Design review: a nanobody against a DUF1311 domain-containing protein

The surface covered here is a patch of helix and loop on the DUF1311 domain-containing protein from Salipiger sp. IMCC34102. It is greasy in the middle, with polar and positively charged residues around it. The binder is a nanobody, and residues in both chains are numbered sequentially along the sequences shown. Everything below, structures and outcomes alike, was computed by a structure prediction model; no experiment has checked any of it.

Target sequence: MVTSAAAQEVACSDPQTQTDMNICAAEAAARADDLLNAEWRVTQSFAKARGLGEVLLEAQRAWLGFRDAQCAAEAARYDGGSLQPLVHANCIERLTLRRTDDLRQFREP

Starting binder sequence: QVQLQESGGGLVQAGGSLRLSCVASGRSTSGDLMVWFRQAPGKERKFVAAIYLGVPYYAESVKGRFTISRDNAKNTVHLQMNSLKPEDTAVYYCHSLNLRTNEEYWGKGTQVTVSS

Computed backbone of the complex, before any changes:
Amino acid sequence: MVTSAAAQEVACSDPQTQTDMNICAAEAAARADDLLNAEWRVTQSFAKARGLGEVLLEAQRAWLGFRDAQCAAEAARYDGGSLQPLVHANCIERLTLRRTDDLRQFREP
Amino acid sequence: QVQLQESGGGLVQAGGSLRLSCVASGRSTSGDLMVWFRQAPGKERKFVAAIYLGVPYYAESVKGRFTISRDNAKNTVHLQMNSLKPEDTAVYYCHSLNLRTNEEYWGKGTQVTVSS
Repeated sequence: MVTSAAAQEVACSDPQTQTDMNICAAEAAARADDLLNAEWRVTQSFAKARGLGEVLLEAQRAWLGFRDAQCAAEAARYDGGSLQPLVHANCIERLTLRRTDDLRQFREP
Repeated sequence: QVQLQESGGGLVQAGGSLRLSCVASGRSTSGDLMVWFRQAPGKERKFVAAIYLGVPYYAESVKGRFTISRDNAKNTVHLQMNSLKPEDTAVYYCHSLNLRTNEEYWGKGTQVTVSS
């Protein structure tokens, strides 16, 4: 009988520790990134078909730089302890979801 | 809109204790990151302690001496400050942050003075 190792999961409906809070915030930020990447593929194809592919790519690269810098600045307010990753991940999630909406709006009539 | 009101500051001798309170009004802050910051004269505002969803966080300089707690029924956050040092002298500010929206609010501050 072969027993597979189960992946360790953190219950994110009610996290109880700083570590669990940070893991769950990181997972939410990763899901937002997945949504952005899915939207990016659609919106980039839309832009390329209209001769706007390179201009939009430049905007996306600038936005990524902004996201990383802004979230580092927001997290820096909270002393270098375990609260900084929480604030940083929440900022990443927030800005990434907004950008996903902005990209969707770019291709709407 | 949230309004934050701090209380409990004052003058205390080194080694003494104070208990700060921050009462929020306007809406429940039970889902917010609630933070105490402090600002000594001529210095930048610095993080002291926070509580989020019942989980406390502390700056290294106050661990073991300060305890943060929340009473959600009274929409109030407390900071119990023990073993106070002159270096703890500052204006203490209550701060709320909604991590989903980045909405934030600040209290007007309460003075804590620790004499030698």

On the target, Met21, Leu83 and Leu86 form the nonpolar heart of the patch, on helices. Tyr78 sits beside them in a loop, Gln18 and Asn90 lie on the helices nearby, and Arg77 and Arg94 bring positive charge. In the starting model, the binder's Leu33, Val35, Phe37 and Phe47 gathered around the target's Tyr78. Its second CDR loop (Tyr52, Leu53, Val55, Pro56, Tyr57) covered Met21, Gln18 and Leu86. Its third placed Leu99 on Asn90, Asn102 on Arg94, and Glu104 in a salt bridge with Arg77. This was the first template.

Trial 1. The change was Leu99Phe, in the third CDR loop, where the binder's leucine rested on the target's Asn90. The Leu99Phe form of the binder was predicted to grip the target more tightly, and it became the template. Phe99 reached Leu86 and Val87 as well as Asn90, and the binder's Tyr57 gained a hydrogen bond to Asn22. The larger aromatic ring probably buried more nonpolar surface.

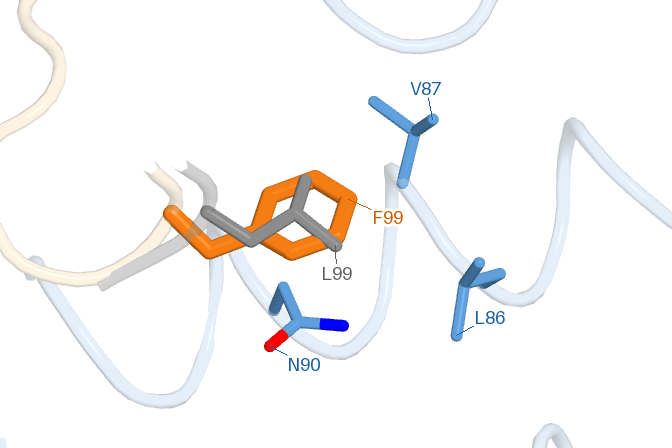
Close-up of Leu99Phe, with the old side chain in gray, the new one in orange, and the target's Leu86, Val87 and Asn90 in blue. Each close-up shows one of several predicted models, with close polar atoms joined by dashes; only those that persist from model to model count as bonds in the text.

Trial 2. The change was Tyr57Ser, in the second CDR loop. Tyr57 lay against the target's Gln18, Ser82, Leu83 and Leu86 and hydrogen-bonded to Asn22. The binder was changed by Tyr57Ser, and what followed for predicted binding was severe impairment; the template stood. Ser57 kept contact with Leu83 and hydrogen-bonded to Gln18, but the rest was gone. A small side chain probably cannot replace the area a tyrosine covers.

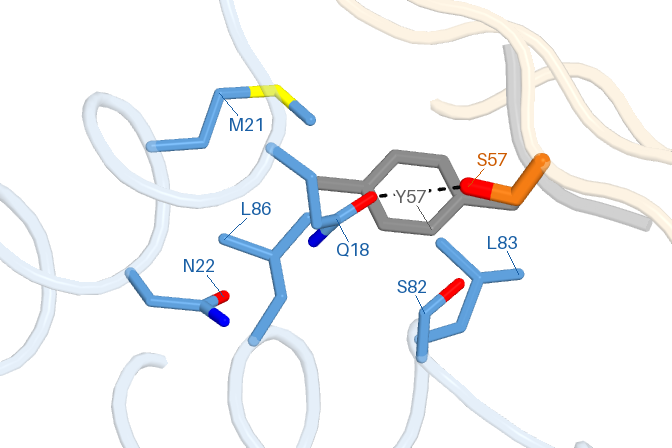
Close-up of Tyr57Ser beside the target's Gln18, Met21, Asn22, Ser82, Leu83 and Leu86.

Trial 3. The change was Phe99Pro, at the position where the template's phenylalanine covered the target's Leu86, Val87 and Asn90. Introducing Phe99Pro into the binder sharply decreased its predicted affinity for the target, so Phe99 stayed. Pro99 touched only Asn90, and hydrogen bonds from the binder's Tyr57 to Asn22 and His95 to Tyr78 disappeared. Loss of the aromatic ring's nonpolar contacts is the likely reason.

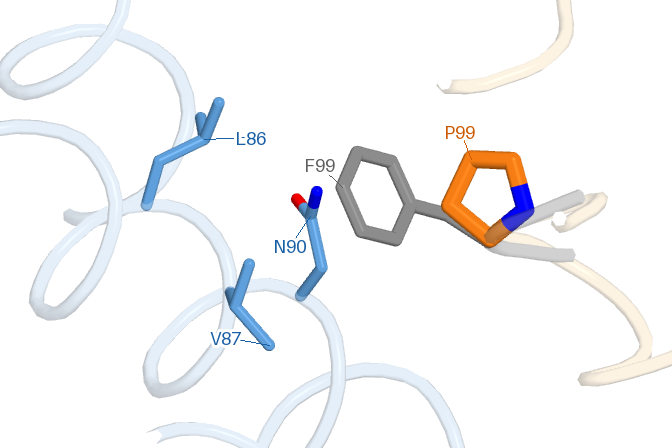
Close-up of Phe99Pro beside the target's Leu86, Val87 and Asn90.

Trial 4. The change was Ala50Ser, at the start of the second CDR loop, where the binder's alanine made only slight contact with the target's Leu83. Ala50Ser was worth a look, because it greatly impaired predicted binding to the target; it was not kept. Ser50 touched Leu83 just as lightly, but its neighbors shifted: Val55 and Pro56 let go of Gln18, and Tyr57 exchanged its bond to Asn22 for bonds to the backbone of Gly80 and Ser82. A polar hydroxyl may be poorly suited to this nonpolar spot.

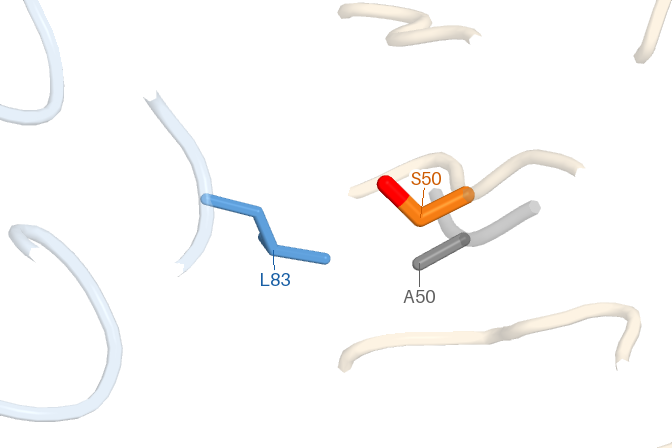
Close-up of Ala50Ser beside the target's Leu83.

Trial 5. Two changes came together: Ala59Lys, just after the second CDR loop's main contacts, and Phe99Asp. Ala59 only brushed the target's Asp79, while Phe99 covered Leu86, Val87 and Asn90. The binder carrying both was predicted to grip the target far less tightly, and the template was retained. Lys59 found no steady partner. Asp99 held on to Asn90 alone, adding a hydrogen bond there. Putting a charge where a nonpolar ring had been probably hurt, though the pair cannot be separated.

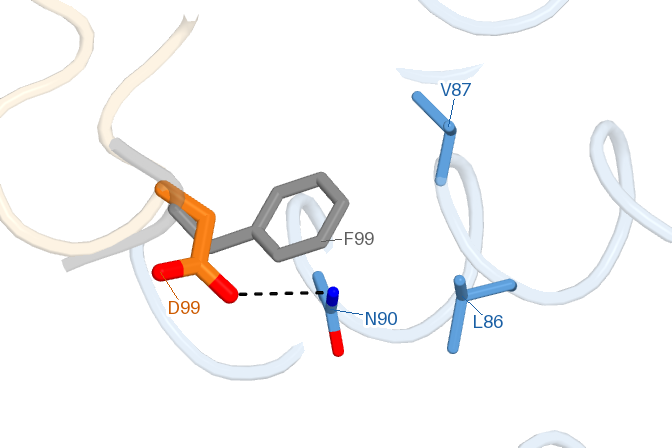
Close-up of Phe99Asp beside the target's Leu86, Val87 and Asn90.

Trial 6. The change was Val55Leu, in the second CDR loop, where valine nestled among the target's Gln16, Thr17, Gln18 and Met21. The binder was changed by Val55Leu, and what followed for predicted binding was no net effect; the template kept its valine. Leu55 stayed on Thr17 and Met21, gave up Gln16 and Gln18, and picked up Pro15. One nonpolar side chain seems to have stood in for another.

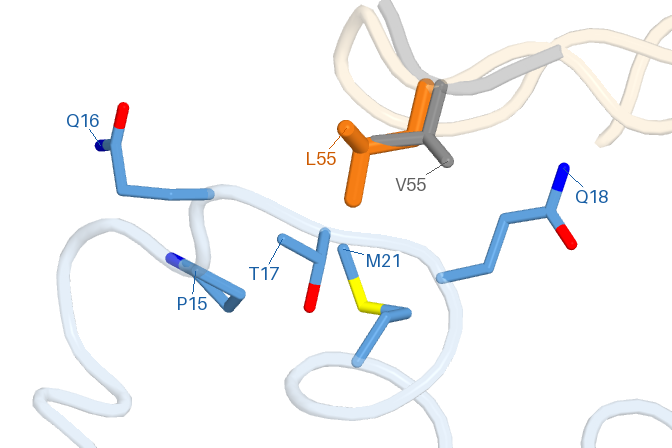
Close-up of Val55Leu beside the target's Pro15, Gln16, Thr17, Gln18 and Met21.

Trial 7. The change was Leu53Gln, also in the second CDR loop, where leucine leaned on the target's Met21. Introducing Leu53Gln into the binder increased its predicted affinity for the target, and the change was carried forward alongside Phe99. Gln53 made only faint contact with Met21, less than the leucine had, so the contacts do not explain the gain. Perhaps a polar side chain is simply more at ease if this position stays partly exposed to water.

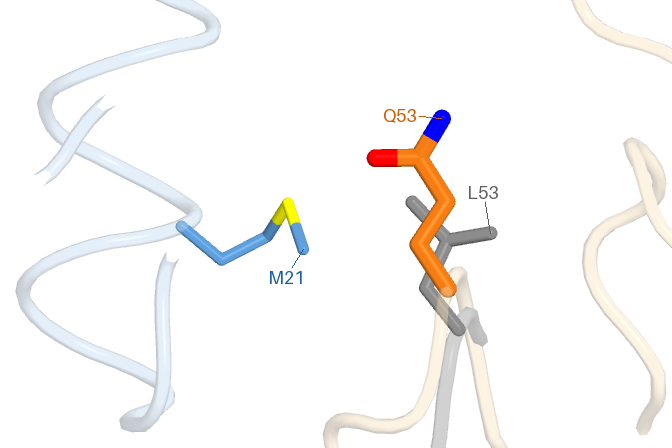
Close-up of Leu53Gln beside the target's Met21.

Trial 8. Two changes came together in the second CDR loop: Tyr52Arg and Val55Gly. Tyr52 lay on the target's Met21 and Leu86, and Val55 on Gln16, Thr17, Gln18 and Met21. The pair was worth a look, because it greatly impaired predicted binding to the target; neither change was kept. Arg52 retained Met21 but lost Leu86, and Gly55 hardly met Met21. The likely cause is lost nonpolar cover, but how much each change contributed is unknown.

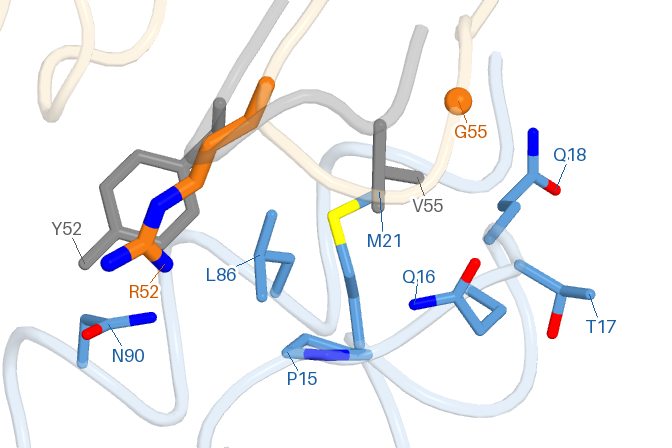
Close-up of Tyr52Arg and Val55Gly beside the target's Pro15, Gln16, Thr17, Gln18, Met21, Leu86 and Asn90.

Trial 9. The change was His95Glu, at the start of the third CDR loop, where histidine stacked against the target's Tyr78 and hydrogen-bonded to it. The His95Glu form of the binder was predicted to grip the target just as tightly, and the template was left alone. Glu95 formed a salt bridge with Arg77 in place of the contacts with Tyr78. The new charge pairing may have roughly paid for what was lost.

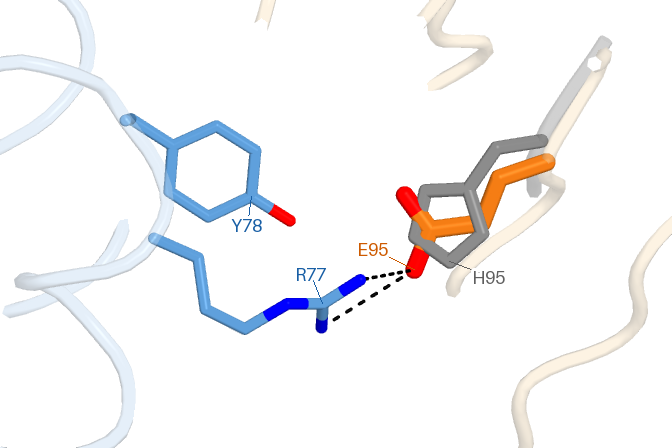
Close-up of His95Glu beside the target's Arg77 and Tyr78.

Trial 10. Two changes came together: Tyr52Glu in the second CDR loop and Asn102Asp in the third. Tyr52 covered the target's Met21 and Leu86, and Asn102 rested on Arg94. The binder was changed by both, and what followed for predicted binding was severe impairment; the template was unchanged. Neither new side chain could be placed with confidence, so no contacts can be read from the model. An acidic group facing Met21 and Leu86 is a plausible culprit, but the pair was not split.

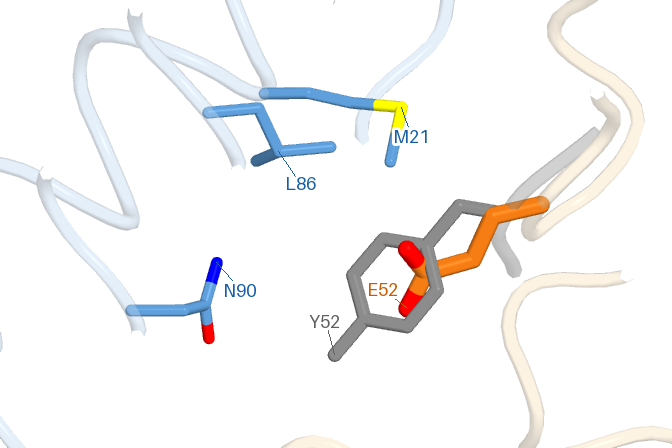
Close-up of Tyr52Glu beside the target's Met21, Leu86 and Asn90.

Trial 11. The change was His95Tyr, at the histidine that stacked on and hydrogen-bonded to the target's Tyr78. Introducing His95Tyr into the binder left its predicted affinity for the target unchanged, and histidine remained in the template. Tyr95 hydrogen-bonded to Arg77 instead. As one polar contact replaced another, the exchange was probably close to even.

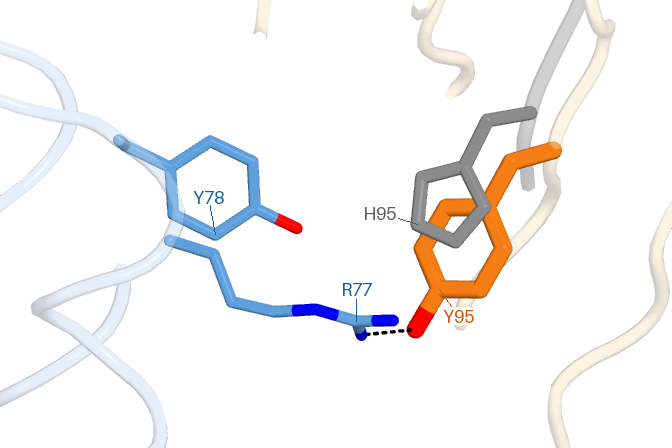
Close-up of His95Tyr beside the target's Arg77 and Tyr78.

Trial 12. The change was Phe99Pro again, now in a template carrying Gln53. Phe99 covered the target's Leu86, Val87 and Asn90, and its backbone hydrogen-bonded to Arg94. Phe99Pro was worth a second look, because it again greatly impaired predicted binding to the target; it was not kept. Pro99 met only Asn90, and the backbone bond to Arg94 was lost. The missing nonpolar contacts again offer the simplest reason.

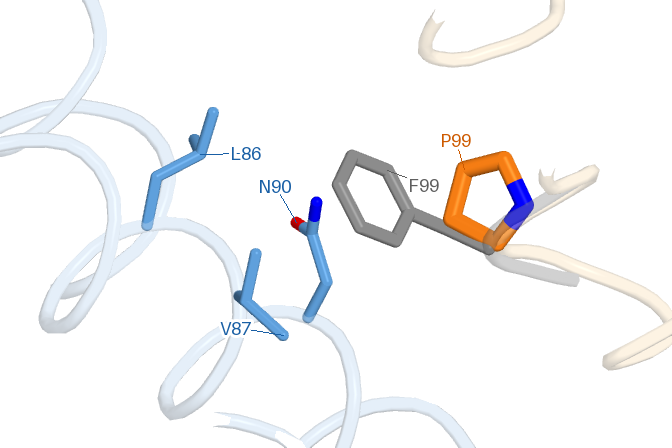
Close-up of Phe99Pro, in the template carrying Gln53, beside the target's Leu86, Val87 and Asn90.

Trial 13. The change was Val55Ile, at the valine touching the target's Gln16, Thr17, Gln18 and Met21. The Val55Ile form of the binder was predicted to grip the target just as tightly, and the template kept valine. Ile55 touched the same four residues, and Gln53 settled more fully on Met21. The two side chains are close in size and both nonpolar, which probably explains the tie.

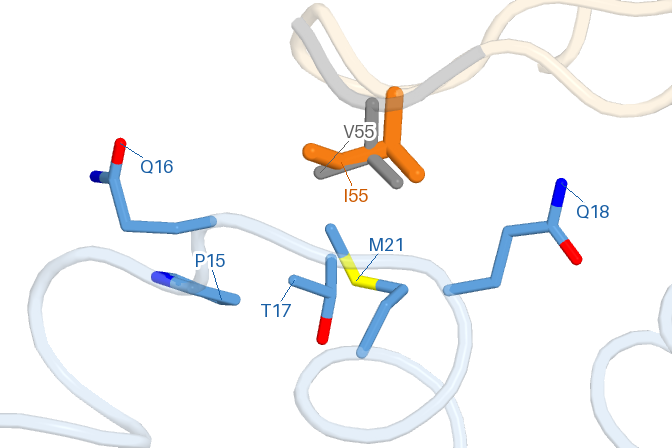
Close-up of Val55Ile beside the target's Pro15, Gln16, Thr17, Gln18 and Met21.

Trial 14. The change was Tyr57Asn, at the tyrosine spread over the target's Gln18, Ser82, Leu83 and Leu86 and hydrogen-bonded to Asn22. The binder was changed by Tyr57Asn, and what followed for predicted binding was severe impairment; Tyr57 stayed. Asn57 hydrogen-bonded to Gln18 and Ser82 but no longer covered the leucines. Extra polar contacts apparently did not make up for the missing aromatic surface.

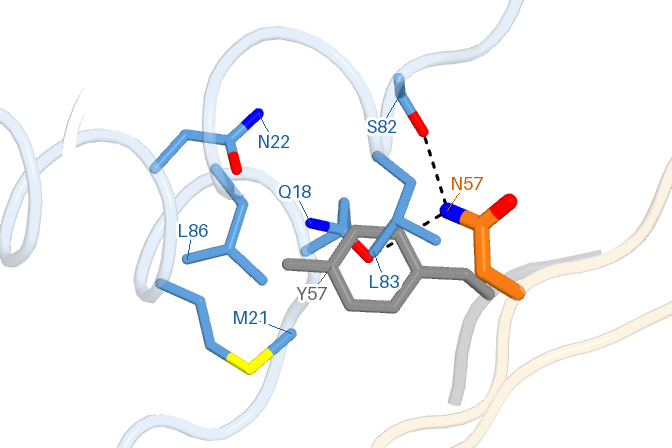
Close-up of Tyr57Asn beside the target's Gln18, Met21, Asn22, Ser82, Leu83 and Leu86.

Trial 15. Two changes came together: Ala50Ser in the second CDR loop and Thr101Ile in the third. Ala50 rested on the target's Leu83, and Thr101 only grazed Arg94. Introducing the pair into the binder sharply decreased its predicted affinity for the target, and the template was kept. Ser50 had weaker contact with Leu83, Ile101 had no steady contact, and the backbone bond from Pro56 to Gln18 was lost. The serine's polarity may again have been unwelcome, but the share due to Ile101 is unknown.

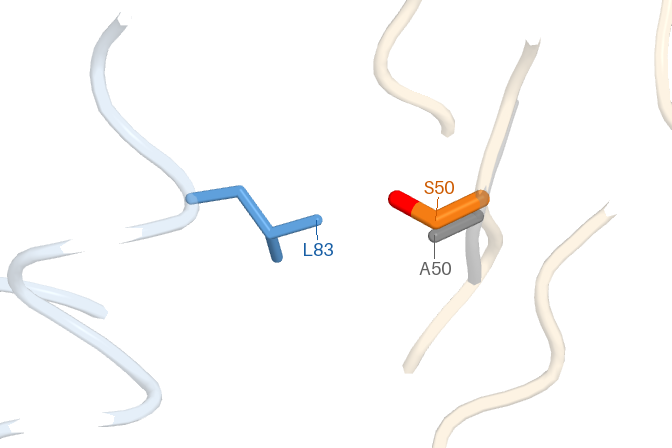
Close-up of Ala50Ser, from the pair with Thr101Ile, beside the target's Leu83.

Trial 16. The change was Asn102Tyr, late in the third CDR loop, where asparagine lay against the target's Arg94. Asn102Tyr was worth a look, because it impaired predicted binding to the target; asparagine stayed. Tyr102 actually touched more, resting on Glu74 and Arg94 and hydrogen-bonding to Arg77, while His95 lost its bond to Tyr78. The contacts do not settle the matter; a side chain this large may have disturbed its surroundings.

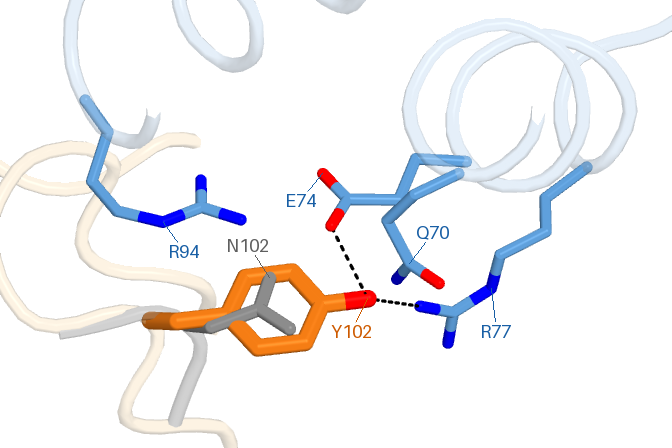
Close-up of Asn102Tyr beside the target's Gln70, Glu74, Arg77 and Arg94.

Trial 17. The change was Tyr57Phe, which kept the ring and removed the hydroxyl of the residue bonded to the target's Asn22 and lying on Gln18, Ser82, Leu83 and Leu86. The Tyr57Phe form of the binder was predicted to grip the target less tightly, and the template kept tyrosine. Phe57 held all four packing contacts and added Met21, but the bond to Asn22 was gone. That lost polar contact is the likely reason.

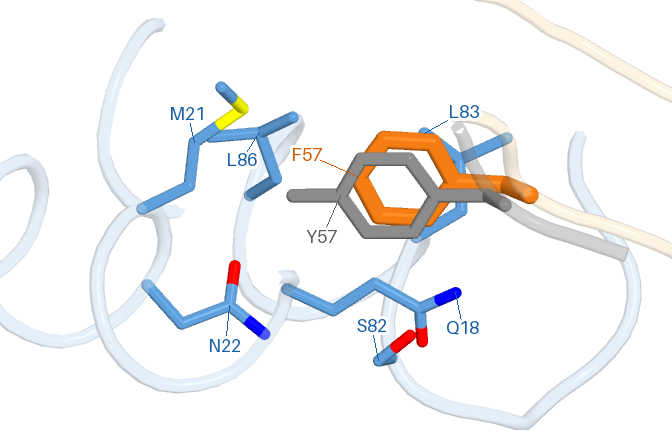
Close-up of Tyr57Phe beside the target's Gln18, Met21, Asn22, Ser82, Leu83 and Leu86.

Trial 18. The change was Phe99Thr, at the ring covering the target's Leu86, Val87 and Asn90, with its backbone bonded to Arg94. The binder was changed by Phe99Thr, and what followed for predicted binding was severe impairment; Phe99 stayed. Thr99 touched Asn90 only. A short, partly polar side chain probably leaves Leu86 and Val87 uncovered.

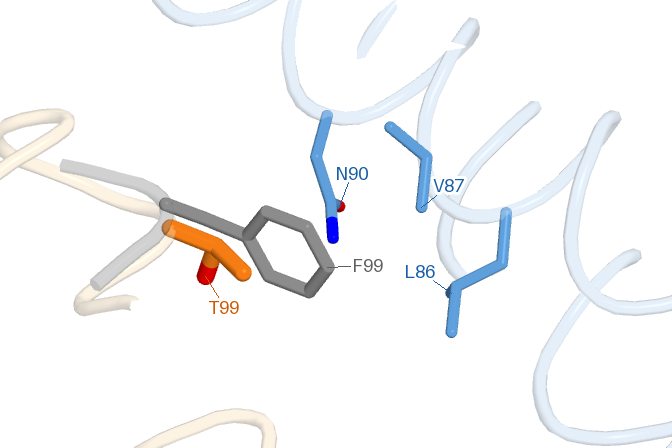
Close-up of Phe99Thr beside the target's Leu86, Val87 and Asn90.

Trial 19. Two changes came together: Gly54Ser in the second CDR loop and Asn102Gly in the third. Gly54 had no steady contact, and Asn102 lay on the target's Arg94. Introducing the pair into the binder increased its predicted affinity for the target, and both changes entered the template. Ser54 lightly met Asp14, Pro15 and Gln16, while Gly102 barely reached Arg94 and His95 let go of Tyr78. These contacts do not explain the gain, and neither change can claim it alone.

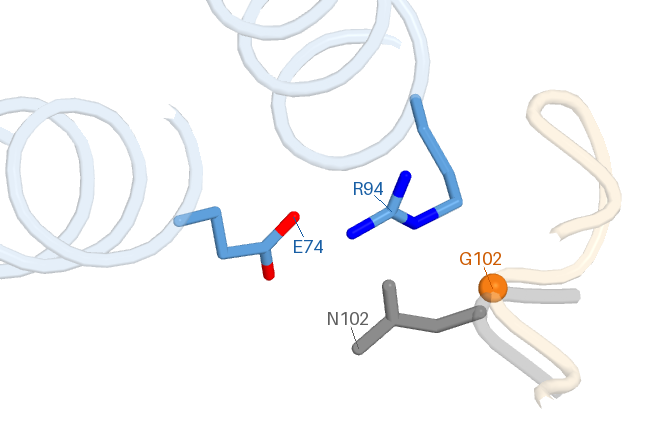
Close-up of Asn102Gly beside the target's Glu74 and Arg94.

The best design overall was this last template, carrying Leu53Gln, Gly54Ser, Leu99Phe and Asn102Gly. It was predicted to bind far better than the starting binder, with a confidently modelled interface.

Final binder sequence: QVQLQESGGGLVQAGGSLRLSCVASGRSTSGDLMVWFRQAPGKERKFVAAIYQSVPYYAESVKGRFTISRDNAKNTVHLQMNSLKPEDTAVYYCHSLNFRTGEEYWGKGTQVTVSS

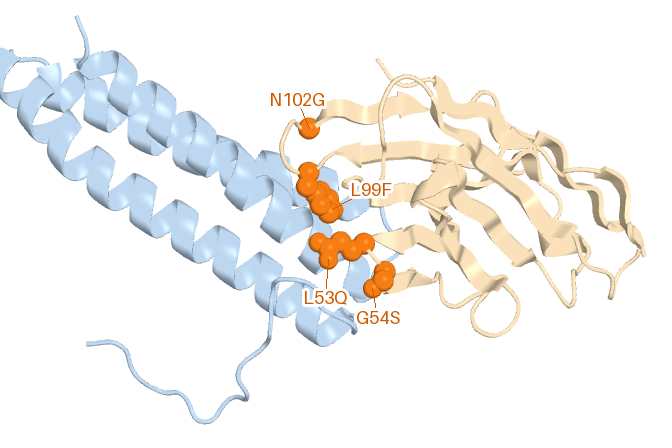
The whole final complex, with the target in pale blue, the binder in pale orange, and the side chains that differ from the start as orange spheres.

What this target wants from a binder, as far as the predictions go, is nonpolar and aromatic cover over Met21, Leu83, Leu86 and Val87, with a few well-placed polar contacts at the edge. Position 99 favored phenylalanine: leucine was weaker, proline and threonine were far worse, and aspartate also failed, though beside Ala59Lys. Position 57 favored tyrosine, ring and hydroxyl both; phenylalanine lost some predicted binding, and serine and asparagine lost much more.

Position 55 accepted valine, leucine or isoleucine equally. Glycine there, and arginine or glutamate in place of Tyr52, appeared only in pairs that did badly, so keeping a nonpolar residue at 55 and the tyrosine at 52 is the cautious choice. Position 50 favored alanine over serine, a small change with a large predicted cost. Position 53 favored glutamine over leucine, for reasons the contacts do not show.

Position 95 was tolerant: histidine, glutamate and tyrosine came out level, each with a polar contact to Tyr78 or Arg77. At position 102, tyrosine was unfavorable despite its added contacts, and glycine did well only in company with Ser54, so its own merit is open. The binder's Leu33, Val35, Phe37 and Phe47, around Tyr78 and Leu83, and Glu104, paired with Arg77, were never varied; they remain part of the modelled interface, but their importance is untested. Above all, the predictions advise against giving up the nonpolar cover at 57 and 99 for small or polar side chains, and against judging a change by its number of contacts alone.